# Designing a minibinder against ribosomal protein bS18 alanine N-acetyltransferase

The target was the gammaproteobacterial [ribosomal protein bS18]-alanine N-acetyltransferase: MSASASSARLSFEPMLLDHVALVGTMERRNYEFSWSDAIFRDCLKSGYVCELVRLDNDIIGYAVLQTGAEEAHILNLCIDAPWQRQGFARLLLEHLIKVAMARRVRTVFLEVRPSNPRAVALYQQSGFNEIGIRKNYYEARNGREDAMVMARSLFGGA

The starting design was a 91-residue minibinder: VKFYNFELSEKEYEKFIELEEEFLELRFDFLFGSSDDSDDAVEELFDDASELFDEIEKLYNEYSNNREVSRLYTRIKQLYYRVALHYRLRQ

In silico complex, binder last:
């Protein structure tokens, strides 16, 4: 019951340049090793799918998706800490999959820290499978951390 | 010489094939990684992706209406931006 009511109030909208300062601040409070504002601006300039998640009047998250040549990469996906563990990340991921399908994407790729089991579980439950490991991909406090490379086939995306 | 819906010269077709092979190797190396995690290895990957993008762009500028050239250009551009992002995040 309450999950259905929450979904009715959730919306997704394009990220604009004016949002970058807010998004950058949210990024820095949610990630120890965060993207800079400049990186978000470059994603917008490059024509990536950069979207905000809005719950009523509040921006509660964002995502960056690169698409082209029937492939897509989820480059960033964040729900702000106060809104986590309420199913919003799954709804955002479902939205990105719909965007990819509309763009005729056949395969979606992402990287995820193995030390983030909630993110790994989210992607696995969404039909992503591990396809490889990128050694020392992520910055970490005591050196670097490997990335788990995951992919999902979109069979309806022909 | 034209092959498979191409309107490229023989020399341009040979270059296209070369670029496609280089793309597939670089994409494999990026997606699945190498055993080398040094800053030098990441910089080399970025340099290789940059050179590949420059080369396909020359061909694309002449043949943007060719479906195969346009598709390879889009794939290389996408890889280049992913590699460039990875490189900048390490700086």
């Amino acid at each position: 019951m309450s999950a259905s009511a929450s979904s009715a109030r959730l919306s997704f909208e394009p990220m604009l340049l004016d949002h970058v300062a807010l998004v950058g601040t949210m990024e820095r409070r949610n990630y120890e090793f965060s993207w800079s504002d400049a990186i978000f601006r470059d994603c917008l300039k490059s024509g990536y799918v950069c979207e905000l998640v809005r719950l009523d009047n509040d921006i509660i998250g964002y995502a960056v998706l690169q698409t082209g040549a029937e492939e897509a990469h989820i480059l960033n996906l964040c729900i702000d800490a106060p809104w986590q563990r309420q199913g919003f990340a799954r709804l955002l991921l479902e939205h990105l999959i719909k965007v990819a399908m509309a763009r005729r994407v056949r395969t979606v790729f992402l990287e995820v820290r193995p030390s983030n089991p909630r993110a790994v579980a989210l992607y696995q439950q969404s039909g992503f499978n591990e396809i490889g490991i990128r050694k020392n991909y992520y910055e970490a406090r005591n050196g670097r951390e490997d990335a788990m490379v995951m992919a999902r086939s979109l069979f309806g995306g022909a | 010489v034209k092959f498979y819906n191409f309107e490229l010269s023989e020399k341009e077709y040979e270059k296209f094939i070369e670029l496609e092979e280089e793309f597939l190797e670089l994409r494999f190396d990026f997606l699945f990684g190498s055993s080398d995690d040094s800053d030098d290895a990441v910089e080399e990957l970025f340099d290789d992706a940059s050179e590949l993008f420059d080369e396909i762009e020359k061909l694309y500028n002449e043949y943007s209406n060719n479906r195969e050239v346009s598709r390879l250009y889009t794939r290389i551009k996408q890889l280049y931006y992913r590699v460039a992002l990875h490189y900048r995040l390490r700086q």

The site included a strand-and-turn region at target residues Gln66 to Leu75, a hydrophobic patch at Trp35 and Ile39, and a stretch from Ile131 to Tyr137 that runs from a strand into a loop. The binder met it with helix 1, the following loop and helix 3.

All structures and binding effects here were predicted by computation, and none was measured. Each variant was compared with the template, meaning the best design up to that point.

## 1. Asp37Leu + His86Gln

Asp37Leu + His86Gln was predicted to be beneficial. In the binder's loop, Asp37 had rested against target Asn136. Leu37 instead lay against Arg134 and Tyr137 and formed a backbone-to-backbone hydrogen bond with Lys135. On helix 3, Gln86 kept the histidine's contact with Tyr137 and added a hydrogen bond to it.

Nearby, binder Gly33 and Ser35 gained backbone hydrogen bonds to target Arg134, and Phe32 reached Val149, although Phe30 no longer leaned on Arg134. Leucine plausibly suits the aromatic ring and the aliphatic part of the arginine, but neither mutation was tested alone. Both entered the template.

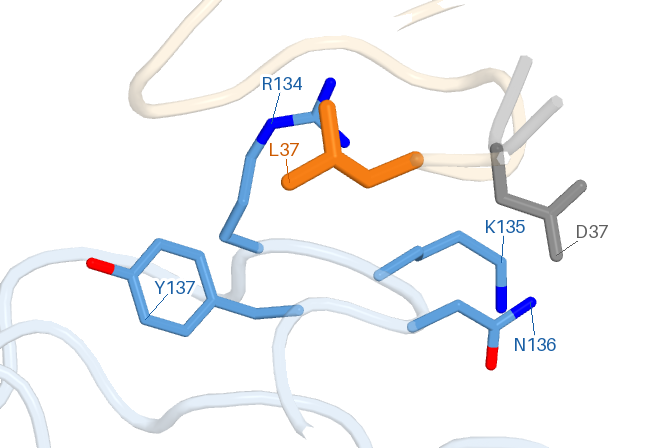
Asp37Leu beside target Arg134, Lys135, Asn136 and Tyr137, with the old side chain in gray, the new one in orange and target residues in blue. Here and below, any dashes link polar atoms that lie close in one sampled model; the text goes by what most predictions agree on, which may be fewer bonds.

## 2. Tyr81Val

Predicted affinity fell with Tyr81Val. Both the tyrosine and the valine at this helix 3 position touched target Tyr48, so the contacts offered no clear explanation. The template kept Tyr81.

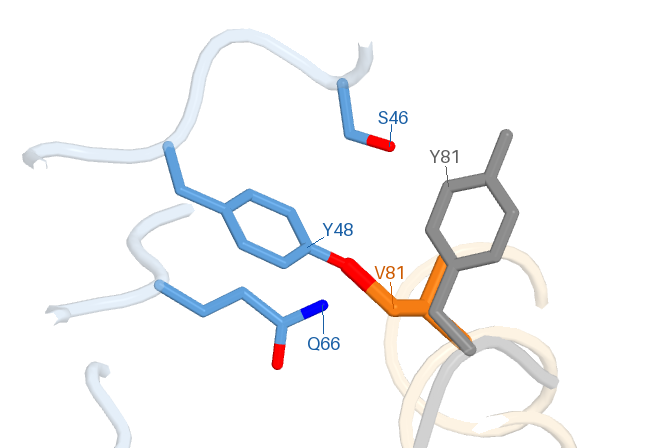
Tyr81Val with target Ser46, Tyr48 and Gln66.

## 3. Gln78Asn

Gln78Asn was expected to enhance affinity greatly. Gln78, on helix 3, had contacted target Gln66 and Gly68, with a backbone hydrogen bond involving Gln66. Asn78 preserved the Gln66 interactions, gave up Gly68 and hydrogen-bonded to the backbone of Thr67.

Asparagine carries the same amide on a side chain one methylene shorter, which probably placed it at a better distance from the edge of the target strand. Asn78 was carried forward.

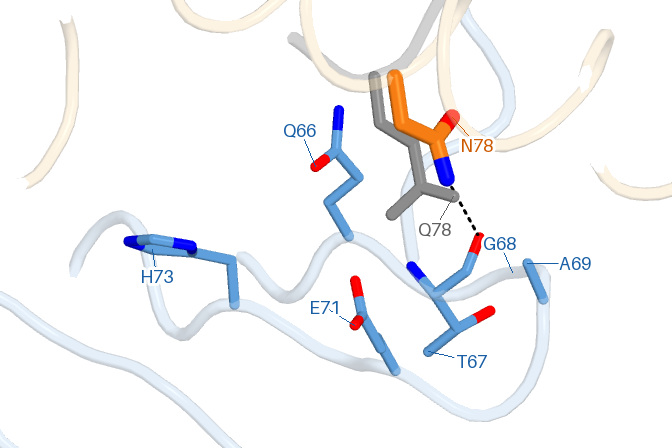
Gln78Asn near target Gln66, Thr67, Gly68, Ala69, Glu71 and His73.

## 4. Phe30Val

Phe30Val was predicted to be strongly deleterious. This helix 1 residue kept its backbone hydrogen bond to target Arg134, and the losses appeared elsewhere. Binder Phe32 left Gly132 and Val149, and Arg82 left Leu75. A new salt bridge from binder Arg71 to target Glu70 did not make up for the change.

The Phe30 ring may support the geometry that presents its neighbors to the target. It stayed in the template.

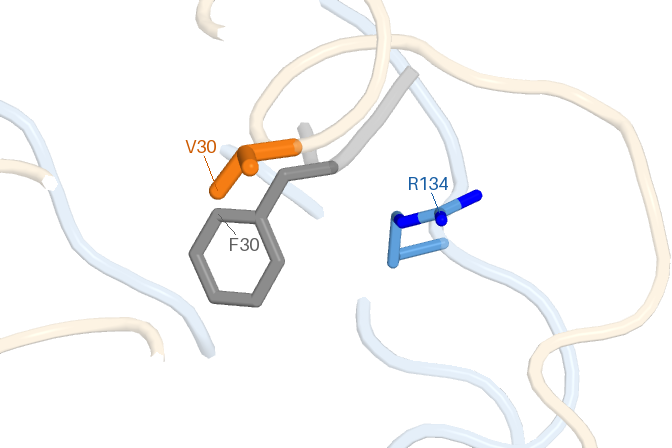
Phe30Val alongside target Arg134.

## 5. Asp29Lys

Asp29Lys was expected to reduce affinity. The backbone hydrogen bond between this helix 1 position and target Arg134 survived, so no lost contact accounted for the result. A positive charge in the general vicinity of the arginine might be unfavorable at long range. The mutation was dropped.

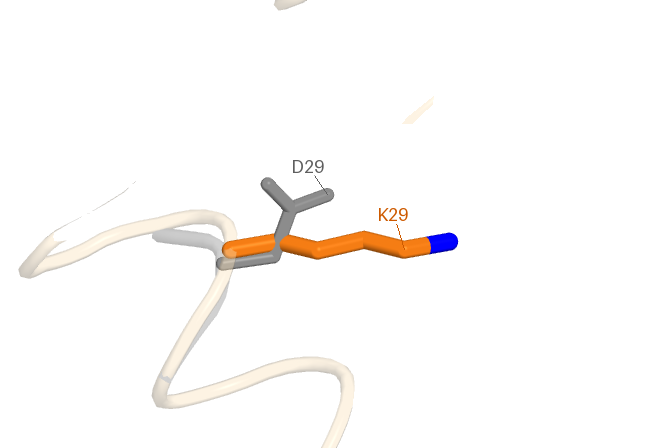
Asp29Lys, with no target residue close enough to be drawn.

## 6. Gly33Asn

Predicted affinity was essentially unchanged by Gly33Asn. The loop residue retained its backbone hydrogen bond to target Arg134, and binder Phe30 picked up a contact with Tyr137. Asparagine tolerates many of the backbone angles that glycine adopts, which may explain the easy substitution. The template kept Gly33.

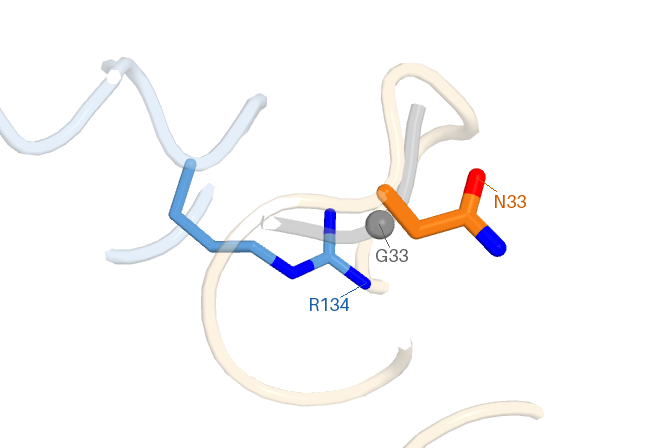
Gly33Asn next to target Arg134.

## 7. Gly33Glu + Leu37Asn

With Gly33Glu + Leu37Asn, predicted affinity dropped sharply. Glu33 lost the backbone hydrogen bond to target Arg134 and only grazed that residue and Ile133. Asn37 still hydrogen-bonded to the Lys135 backbone, but it sat against Lys135 and Asn136, whereas leucine had covered Arg134 and Tyr137.

Binder Asp29 and Ser35 also lost their backbone bonds to Arg134, and Phe32 lost Val149. There were gains, from Phe30 and Gln86 to Arg134 and from Arg71 to Glu70. Even so, the loop seemed to have lost its close fit around Arg134, and either mutation could have been responsible. Neither was kept.

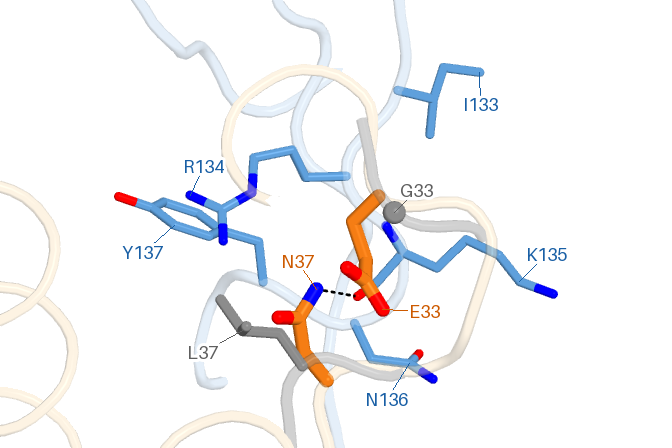
Gly33Glu + Leu37Asn with the target segment from Ile133 to Tyr137.

## 8. Arg27His + Arg75Ile

Arg27His + Arg75Ile was expected to reduce affinity severely. In the template, Arg27 on helix 1 and Arg75 on helix 3 each formed a salt bridge with target Glu71, and Arg75 also touched Ala69.

The variant could not be placed reliably on the target, so its contacts were unknown. Isoleucine is uncharged and histidine mostly so, and leaving Glu71 without a positive partner was a plausible cause. Both arginines remained.

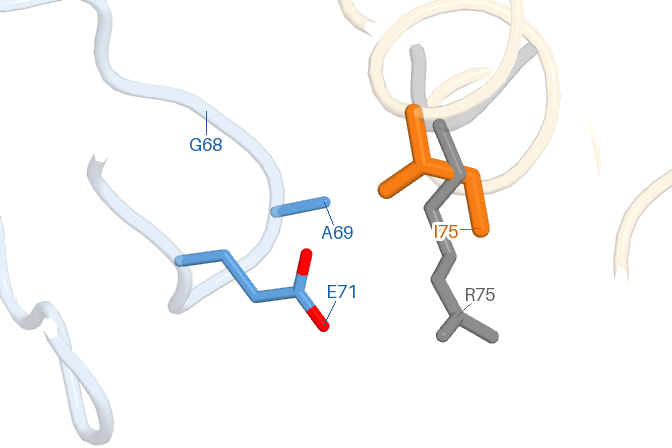
Arg75Ile near target Gly68, Ala69 and Glu71.

## 9. Asp36Glu + Asn78His

A large fall in predicted affinity followed Asp36Glu + Asn78His. In the loop, Glu36 touched and hydrogen-bonded to target Asn136 just as aspartate had. His78 kept the bond to the Thr67 backbone and spread across Gln66, Thr67 and Gly68, but lost the backbone hydrogen bond involving Gln66.

New contacts from binder Arg82, Arg88 and Arg90 to target Tyr137, Asp42 and Asn136, respectively, did not rescue the design. An oversized ring at position 78 would fit the earlier preference for asparagine over glutamine, though a cost from Glu36 could not be excluded. The pair was discarded.

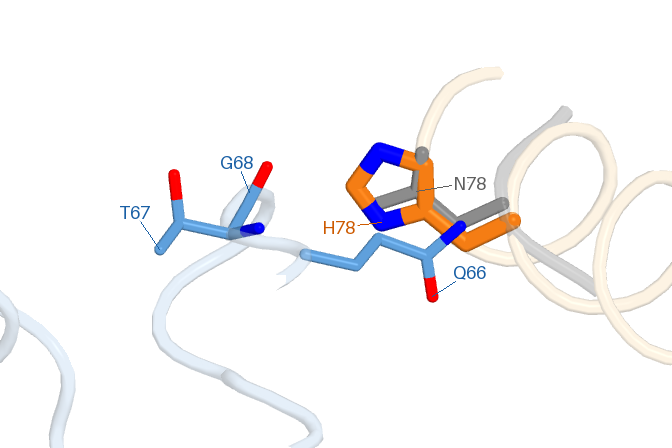
Asn78His beside target Gln66, Thr67 and Gly68.

## 10. Arg82Thr

Arg82Thr was predicted to be highly deleterious. From helix 3, Arg82 had stretched across target Gln66, His73 and Leu75 while hydrogen-bonding to Gln66. Threonine preserved only the hydrogen bond. The long arginine probably mattered for the surface it covered as well as for its polar tip, and it was retained.

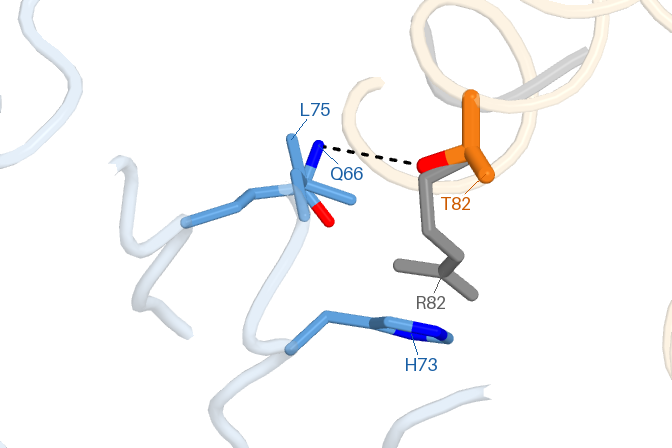
Arg82Thr with target Gln66, His73 and Leu75.

## 11. Phe32Ala

Phe32Ala lowered predicted affinity substantially. The ring, at the end of helix 1, had nestled against target Ile131, Gly132 and Val149. Alanine lost that patch and merely brushed Arg134. A methyl group was presumably too small to bury this nonpolar surface, and the template kept Phe32.

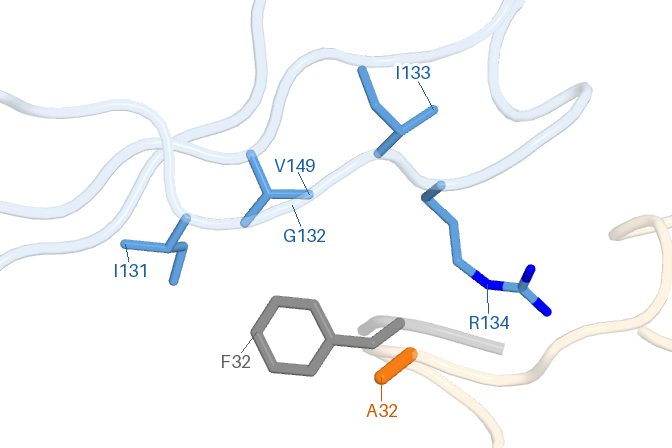
Phe32Ala near target Ile131, Gly132, Ile133, Arg134 and Val149.

## 12. Leu31Phe + Arg75Leu

Leu31Phe + Arg75Leu was predicted to be neutral. Leu31, on helix 1, had only skimmed target Glu111, Ile133, Arg134 and Val149, whereas Phe31 settled against His73. Leu75 kept the Ala69 contact but gave up the salt bridge to Glu71. Binder Arg82 lost its contact with His73 and hydrogen-bonded to Tyr137, while Arg90 bonded to the Asn136 backbone.

The Arg75 salt bridge was therefore dispensable in this setting, perhaps because Arg27 remained or because Phe31 compensated. The template was left unchanged.

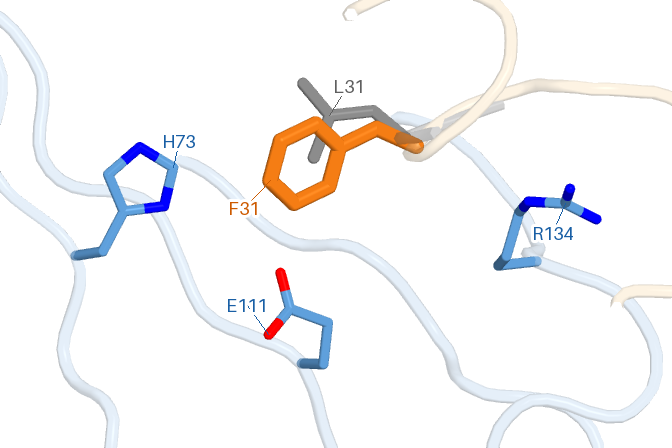
Leu31Phe with target His73, Glu111 and Arg134.

## 13. Tyr81Gly

Predicted affinity rose with Tyr81Gly. Tyrosine had contacted target Ser46 and Tyr48, while glycine scarcely reached Tyr48. The contacts did not explain the gain, particularly since glycine usually destabilizes a helix.

Removing the side chain may have relieved crowding. If so, size was not the whole story, because the smaller, beta-branched valine had fared worse than tyrosine. Gly81 joined the template.

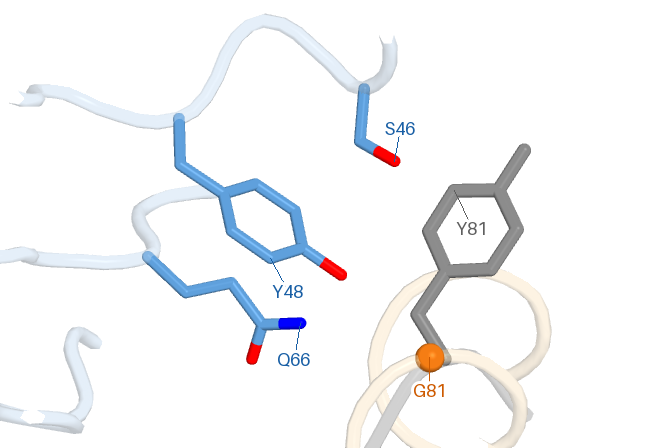
Tyr81Gly beside target Ser46, Tyr48 and Gln66.

## 14. Leu85Trp

Leu85Trp was expected to reduce affinity drastically. Leu85, on helix 3, had fitted against target Trp35 and Ile39. With tryptophan there, the modelled complex was too uncertain to interpret. The indole was likely too bulky for the space, and Leu85 was kept.

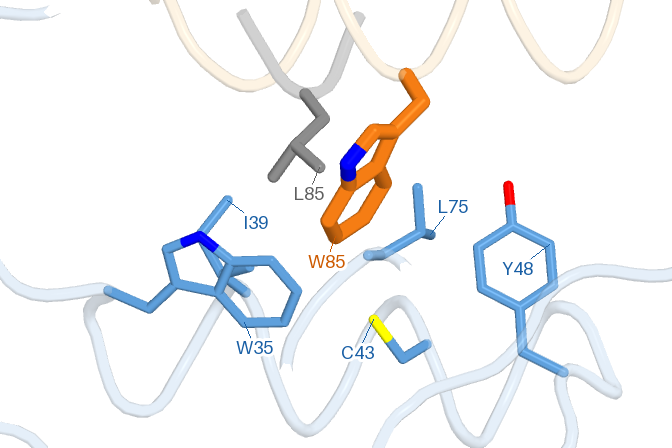
Leu85Trp among target Trp35, Ile39, Cys43, Tyr48 and Leu75.

## 15. Asp29Trp

Asp29Trp made no appreciable difference to predicted affinity. Like aspartate and lysine, tryptophan kept the backbone hydrogen bond to target Arg134. The position apparently needed neither a small side chain nor a negative one, which left the positive charge as a tentative reason for the lysine result. Asp29 stayed.

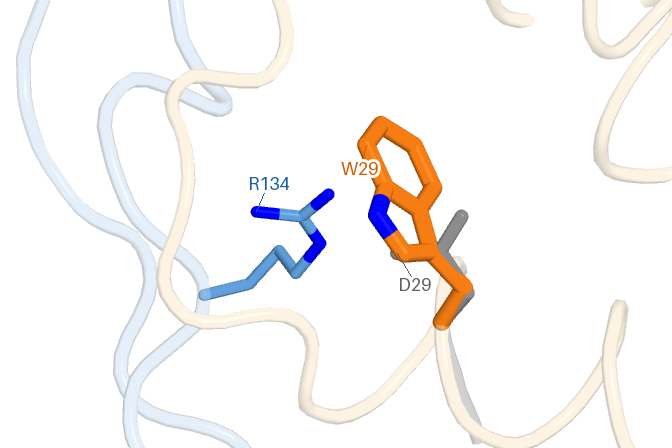
Asp29Trp with target Arg134.

## The final design

The best design was variant 13, carrying Asp37Leu + Gln78Asn + Tyr81Gly + His86Gln. Its predicted affinity was far above that of the starting design, and its interface was modelled with confidence.

Final sequence: VKFYNFELSEKEYEKFIELEEEFLELRFDFLFGSSDLSDDAVEELFDDASELFDEIEKLYNEYSNNREVSRLYTRIKNLYGRVALQYRLRQ

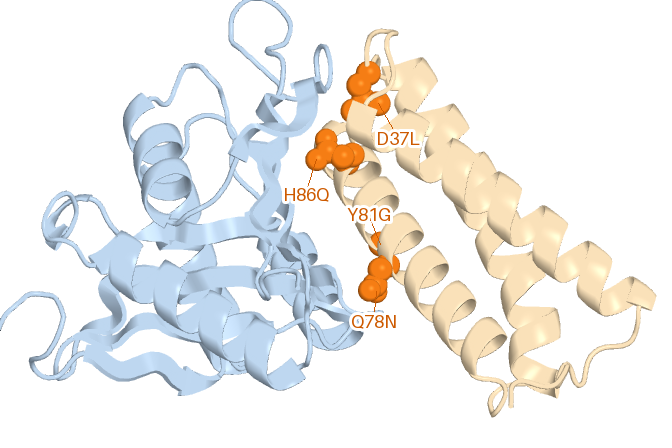
The whole final complex, with the target in pale blue, the binder in pale orange and the side chains that differ from the start as orange spheres.

## What this target wants from a binder

Around target Arg134, the predictions favored backbone hydrogen bonds from binder positions 29, 30, 33 and 35, supported by Phe30. Glycine or asparagine worked at 33, and aspartate or tryptophan at 29. Leu37 and Gln86 were favored as a pair beside target Tyr137, and Phe32 supplied the large nonpolar group for Ile131, Gly132 and Val149.

On helix 3, the predictions favored a short amide at 78 for Gln66 and Thr67, glycine at 81, and a long arginine at 82 across Gln66, His73 and Leu75. Leucine suited position 85 against Trp35 and Ile39. Leu89 shared that patch and Arg88 paired with Asp42, though neither was varied.

The predictions argued against shrinking binder Phe30, Phe32 or Arg82, and against lysine at 29, valine at 81 or tryptophan at 85. They also disfavored the pairs Glu33 with Asn37 and Glu36 with His78, as well as removing both of the arginines that faced target Glu71.